Mutations in a minibinder against a DALR anticodon binding domain-containing protein

The target was a DALR anticodon binding domain-containing protein from Cyanophyceae.

Target sequence: MLSIPVITQAGNLTNDLRAHLAQAGDFPKASEIPLQLCFQRQGIGFRSAIALKLAAHTHQSPQAIAQAYLTRLTAPTPQPDPKHQTATTAFTYEAIATPQGWLEFFLVPTEIGRWLDRLLLRPENLTAPKLSPDLLFSCHYLQQRFQDLSNLAADYAPDTLQWNFENAILPTWEQALLEAIAHCALGSFENRPKPHLFAVLEQNLWEVQRHCPLFYFLRENPTQGRHYWQWFTYLAQFLACYLPQLEN

Starting minibinder, 71 residues: SDEDLPPADRLRRRVARRAMTSGDPRLLDLALQAVDFLERWPELSPSAREYISAQNGGFTRDDAREIVARA

Folding the sequences together gives this model.
């Protein structure tokens, strides 16, 4: 298992990881790299069949090609493009080559919150079929609820908002929420979102209400309460950012 | 100031304050859900009313009124 930093230039984890893989493999186009979301571990992950694809044309095993590829990915960080020097960030992955010849990449837990925050700073451009009026209204209902609860909590939680993904196994509802956001932002959104992916996200937003009695946690377990306050604040902003695009 | 807020916002602030001090915060978190449901009821289509009710544990408009009254 190797730790690899991936420099973010395009602003989308999927596209930036494709570009990194293309550079390490000397491919002229990032689009030649197969890459898909992978949730074999908690959090956000990807897998690539590039070593399997290459093996079709050699006598080497897919695992040997994947391991060699993985070694190239750990080479010194590429020189930043001078034209894009300021504000360049990197997201760190734990990477493996599986026995079957897959390359798998798992975002380090401390990076999950940074990725979520970045989705608000560099919003994806959505080109989508119009969502049903009932689904849109439900999302607006949830947006206002998350915003109202976030504002109310601010009077009682004097510490700054802070993500806390590194301390424990993620609850099932939280992992499902992360997967739903990733499908919307990293998978379908690069071409077009499908209405059912956003409907799945909406269902997971209702699970937040069911599993996160915010004021109970703020009073009885403040560390977890601040993490949920961060979620409510984030989700209000996420919905405010994306809902106008889905109404057109 | 609090007196400039809509009635639902004033109620939310009162409920949140009680949840943070001496009230039962789980019950008061539920009361906040009921306030939202009642505030939005006139804007909801019949199918949206059924859907939102299901997401709030199946409570009716009258259940929401009772929960708010007790909070």
């Amino acid at each position: 298992m190797l730790s690899i930093p991936v420099i973010t230039q395009a602003g989308n984890l999927t596209n930036d990881l494709r570009a990194h893989l293309a550079q390490a493999g000397d491919f002229p186009k990032a689009s030649e790299i197969p890459l898909q979301l992978c949730f074999q571990r908690q959090g956000i992950g990807f897998r690539s069949a590039i070593a399997l694809k290459l093996a079709a044309h050699t006598h080497q095993s897919p695992q040997a090609i994947a391991q060699a590829y993985l070694t190239r990915l750990t080479a010194p960080t590429p020189q930043p493009d001078p034209k894009h020097q300021t504000a360049t960030t990197a997201f760190t992955y734990e990477a493996i080559a599986t026995p079957q010849g897959w390359l798998e990449f798992f975002l380090v837990p401390t990076e999950i919150g940074r990725w979520l925050d970045r989705l608000l700073l560099r919003p994806e451009n959505l080109t989508a079929p119009k969502l049903s009026p009932d689904l849109l209204f439900s999302c607006h209902y949830l947006q206002q609820r998350f915003q109202d609860l976030s504002n109310l909590a601010a009077d009682y939680a004097p510490d700054t908002l802070q993500w806390n993904f590194e301390n424990a196994i993620l609850p099932t509802w939280e992992q499902a929420l992360l997967e739903a956001i990733a499908h919307c932002a990293l998978g379908s959104f690069e071409n077009r979102p499908k209405p059912h992916l956003f409907a799945v996200l909406e269902q997971n937003l209702w699970e937040v209400q069911r599993h996160c009695p915010l004021f109970y946690f703020l009073r009885e377990n403040p560390t977890q309460g601040r993490h949920y306050w961060q979620w409510f604040t984030y989700l209000a902003q996420f919905l405010a950012c994306y809902l106008p695009q889905l109404e057109n | 100031s609090d007196e400039d807020l809509p009635p639902a916002d004033r109620l939310r602030r009162r409920v949140a304050r009680r949840a943070m001090t001496s009230g039962d915060p789980r019950l008061l978190d539920l009361a906040l859900q009921a306030v939202d449901f009642l505030e939005r009821w006139p804007e909801l289509s019949p199918s949206a009313r059924e859907y939102i009710s299901a997401q709030n544990g199946g409570f009716t408009r009258d259940d929401a009124r009772e929960i708010v009254a007790r909070a």

Every structure and outcome described here was predicted by a computational model, and none was tested by experiment.

1. R40→N, in the binder's second helix, underperformed the starting design in silico. The arginine had lain against the target's Y141 and Q144 and formed a hydrogen bond with Q144. Asparagine, also polar but much shorter, kept only the contact with Y141. A new hydrogen bond appeared between binder N56 and target R145, but it apparently did not make up for the lost reach. The starting design remained the incumbent, the best design so far and the basis for the next variant.

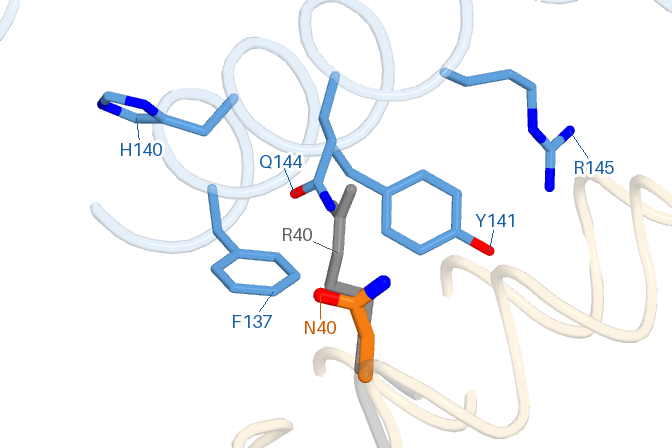
R40→N beside target Y141, Q144 and R145, with the old side chain in gray, the new one in orange and target residues in blue. Dashes in these pictures mark polar contacts in a single prediction; the discussion ignores those that don't recur across predictions.

2. R12→N, in the first helix, underperformed the incumbent by a wide margin. The arginine had formed a salt bridge with target D148 while resting against target L152, a pairing that suits a side chain with a charged tip and a long hydrocarbon stem. The variant could not be placed on the target with confidence, so its contacts were unknown. Asparagine has neither the charge nor the length, which probably explained the drop.

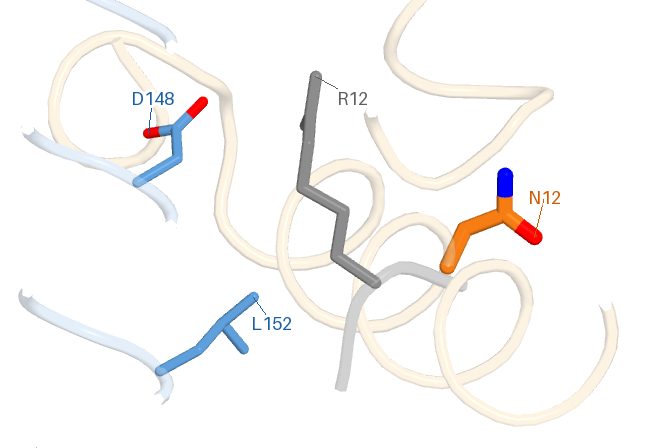
R12→N superimposed on the incumbent's pose, with target D148 and L152.

3. With E43→F, at the end of the second helix, the design performed about level with the incumbent. Neither glutamate nor phenylalanine made a lasting contact with the target, which may be why so large a change in chemistry mattered so little. Elsewhere, binder D29 gained a hydrogen bond to the backbone of target L214, and binder L32 met target L152. The mutation was not carried forward.

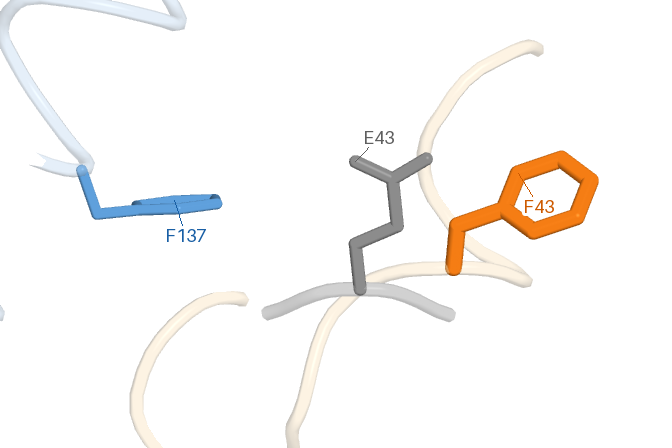
E43→F shown with target F137.

4. The first-helix mutation R18→Q underperformed in silico. Both side chains only grazed target R219, and the variant even added contacts: binder A16 with target Y156, binder L32 with target L152, and a hydrogen bond from binder Q33 to the backbone of target Q209. The contacts did not account for this result.

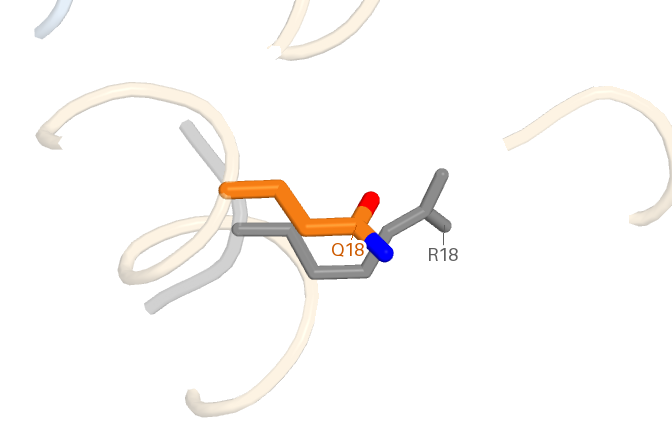
R18→Q, with no target residue near enough to be drawn.

5. M20→I, near the end of the first helix, underperformed the incumbent. Methionine had stretched across the target's Y156, F215, L218 and R219, whereas isoleucine touched only the aromatic pair, Y156 and F215. Both residues are hydrophobic, so the likely difference was shape: a long, flexible side chain can follow a surface that a shorter, branched one cannot span.

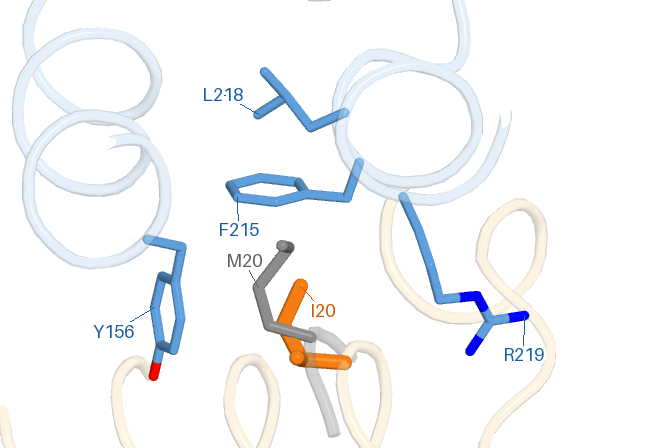
M20→I among target Y156, F215, L218 and R219.

6. The variant carrying S22→L, where the first helix ends, underperformed severely. Serine had made only glancing contact with target R219, and the leucine variant yielded no reliable model of the complex. So marginal a contact hardly explained the loss. One possibility is that a small polar residue supported the turn into the second helix, where the neighboring binder backbone formed hydrogen bonds with target R219.

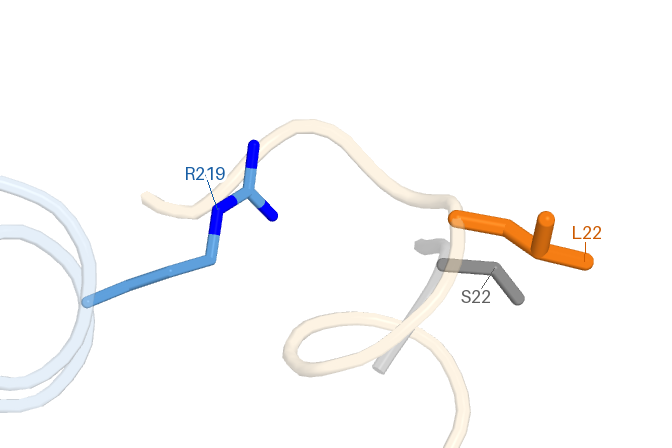
S22→L next to target R219.

7. A16→M, within the first helix, greatly underperformed the incumbent in silico. The alanine's methyl group had nestled against target L152 and F215, and with methionine there the binder's position became uncertain. A hydrophobic patch does not always welcome a larger hydrophobic residue. Where even alanine touches the target the helix is already close, and methionine probably had no room.

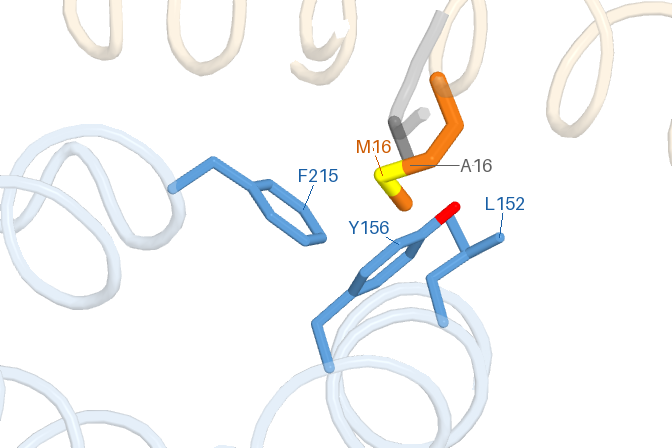
A16→M overlaid on the incumbent's pose, with target L152, Y156 and F215.

8. R40→V, in the second helix, underperformed the incumbent. Valine stayed against target Y141 but gave up both the packing and the hydrogen bond with target Q144, just as asparagine had. That a polar and a nonpolar replacement lost the same contacts suggested that this position benefited from something both lacked, such as arginine's length or its charged tip.

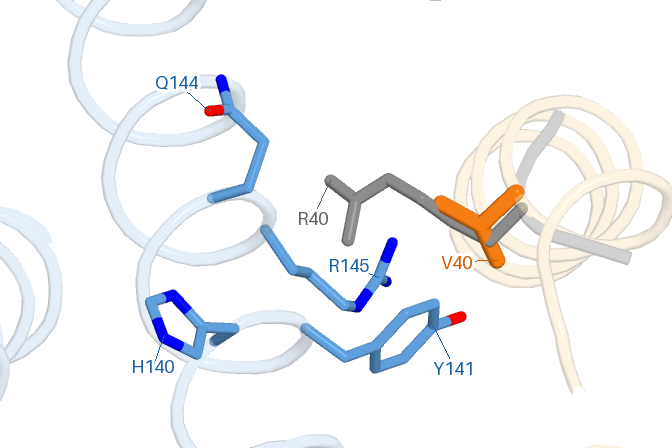
R40→V beside target H140, Y141, Q144 and R145.

9. With R13→I, in the first helix, the design underperformed heavily. The arginine had leaned on target L152, and no dependable arrangement of the complex emerged for the variant. Isoleucine might seem a natural partner for a leucine, so that contact alone was a poor explanation. Its branching near the backbone, or the loss of a long, positively charged side chain, may have been responsible. The starting design was still the incumbent.

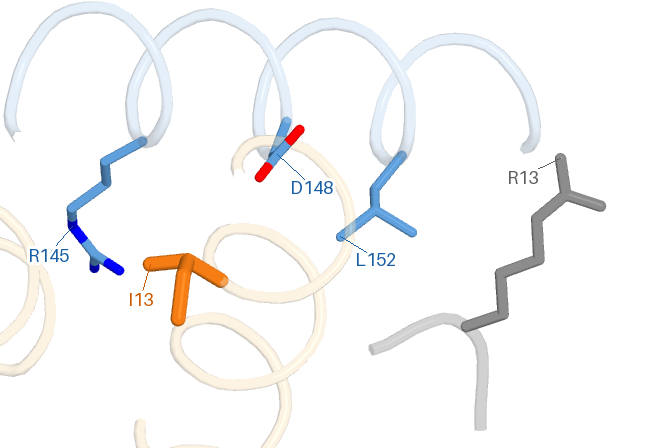
R13→I placed on the incumbent's pose, with target R145, D148 and L152.

10. F59→L, in the loop after the third helix, outperformed the incumbent in silico by a wide margin. Neither residue was in steady contact with the target, and the interface changes all lay elsewhere. Binder D29 gained a hydrogen bond to the backbone of target L214, binder L32 reached target L152, and binder N56 formed a hydrogen bond with target R145. Each of these had also appeared in a variant that brought no improvement, so none was a sufficient explanation alone. Leucine may instead have let the binder's own helices settle together better. This variant became the incumbent.

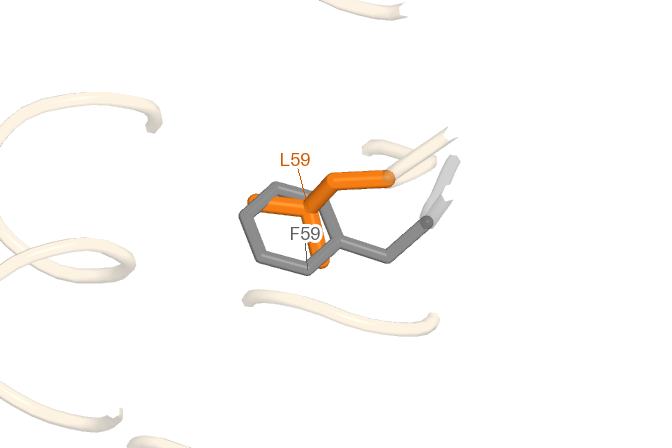
F59→L, with no target residue close enough to appear.

11. D29→F, in the second helix, underperformed the new incumbent drastically. The aspartate had sat against target P213 and F215 and formed hydrogen bonds with the backbone of target L214, F215 and Y216. A carboxylate is well suited to the exposed amide groups at the start of a helix such as this one. Phenylalanine cannot make those bonds and is much bulkier, which plausibly explained why the variant had no trustworthy placement on the target.

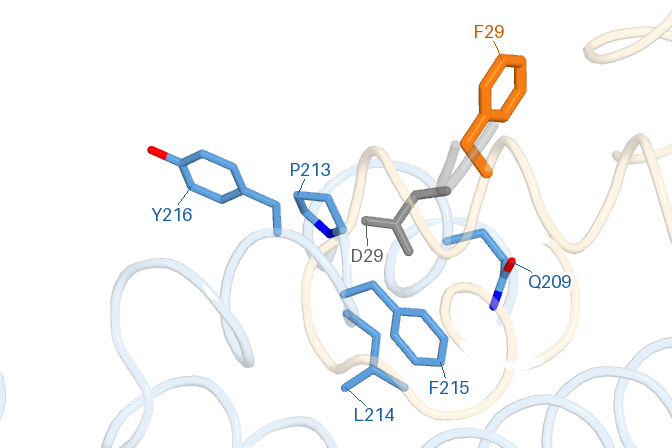
D29→F superimposed on the incumbent's pose, with target P213, L214, F215 and Y216.

12. L44→M, in the loop between the second and third helices, outperformed the incumbent in silico. Both side chains rested on target F137, though flexible, sulfur-containing methionine may have fitted the aromatic ring better. Nearby, binder S47 gained a hydrogen bond to target D134. Other shifts looked less favorable: binder D9 came close to the like-charged target D148, binder D29 lost its bond to target L214, and binder L32 left target L149. With such mixed changes, the reason for the gain was uncertain. The incumbent now carried L44→M/F59→L.

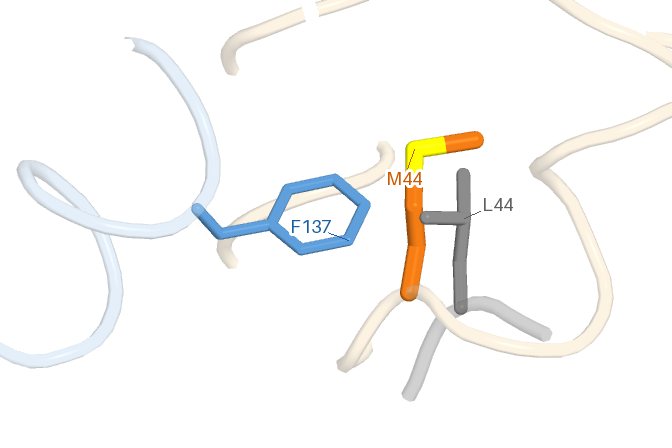
L44→M beside target F137.

13. The second-helix mutation L32→E underperformed the incumbent. Glutamate kept leucine's contacts with target L152 and F215 and added a salt bridge to target R145, while binder R13 traded its contact with target L152 for a salt bridge to target D155. However, binder Q33 and N56 both lost their hydrogen bonds with target R145. Those losses, along with the cost of putting a charge against a hydrophobic patch, probably outweighed the new ion pairs.

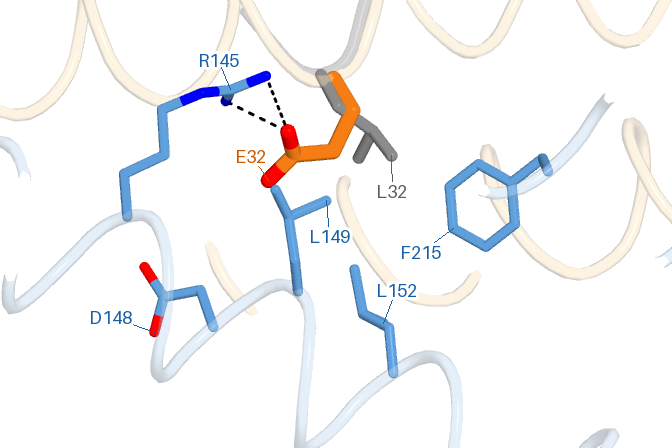
L32→E among target R145, D148, L149, L152 and F215.

14. R13→K, in the first helix, roughly matched the incumbent in silico. Lysine lay against target L152 as arginine had, and the backbone of binder R17 gained a hydrogen bond to target Y156. Set beside the isoleucine result, obtained on the starting design, this suggested that a long, flexible, positive side chain mattered more than arginine in particular. The incumbent kept its arginine.

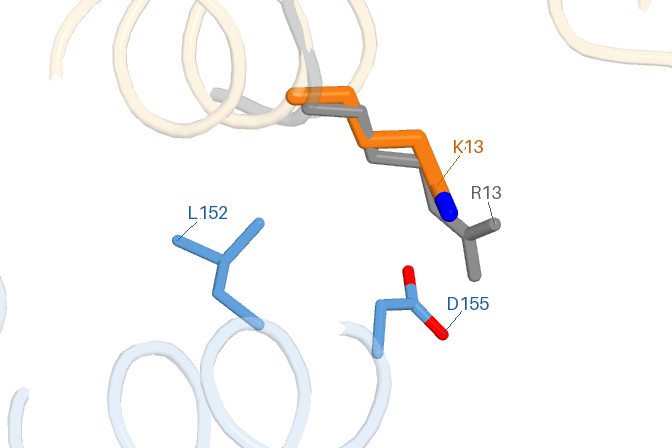
R13→K shown with target L152 and D155.

15. With F37→V, in the second helix, the design underperformed the incumbent. The hydrogen bond from this position to target Y141 used the binder's backbone and survived the mutation. Farther away, binder A19 lost contact with target F215, while the backbone of binder R17 gained a bond to target Y156. The local contact did not explain the outcome. The phenylalanine ring may have supported the binder's fold, and valine is also less at home in a helix.

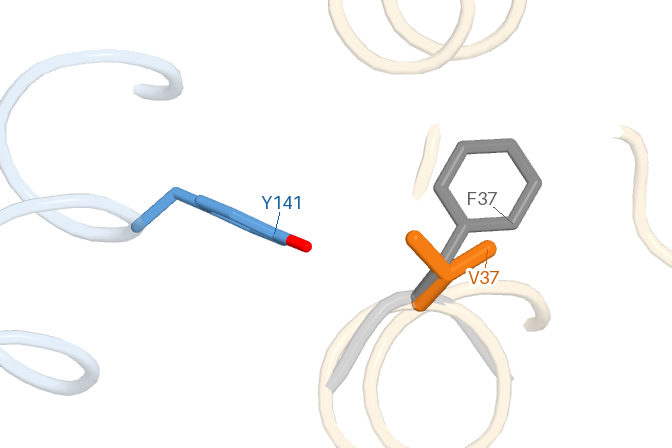
F37→V next to target Y141.

The best design overall was L44→M/F59→L, which far outperformed the starting design in silico and had a confidently predicted interface.

Final sequence: SDEDLPPADRLRRRVARRAMTSGDPRLLDLALQAVDFLERWPEMSPSAREYISAQNGGLTRDDAREIVARA

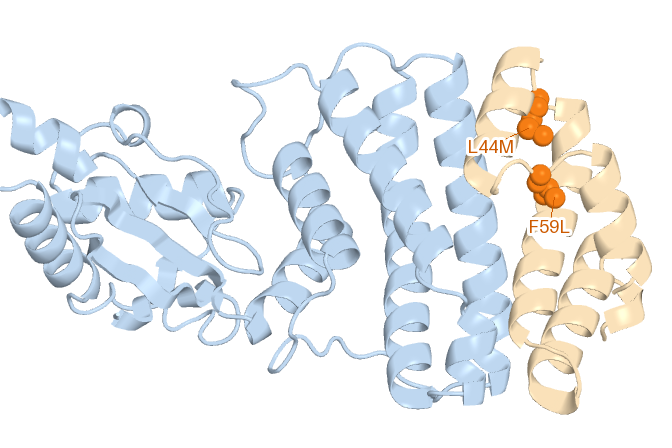
The whole final complex, with the target in pale blue, the binder in pale orange and the side chains from L44→M/F59→L as orange spheres.

Taken together, the predictions favored a binder that covered the target's L152, Y156 and F215 with side chains of the right size: a small alanine at binder position 16, a long methionine at 20 and a nonpolar leucine at 32. Around that patch, they favored arginine at binder position 12 to pair with target D148, arginine or lysine at 13, and aspartate at 29 to meet the backbone of target F215 and Y216.

Toward the target's F137 and Y141, the predictions preferred methionine at binder position 44 and a long arginine at 40, although in the final model that arginine lay against these rings without its earlier bond to target Q144. Binder D36 paired with target R145, and binder Y51, I52 and Q55 covered the area around target E202 and W206, but these positions were never varied.

Binder positions with little or no side-chain contact with the target mattered too: the predictions favored leucine over phenylalanine at 59, and keeping R18, S22 and F37. They disfavored added bulk at 16, 22 or 29, shorter side chains at 12, 13, 20 or 40, and a negative charge at 32, even one that formed a salt bridge.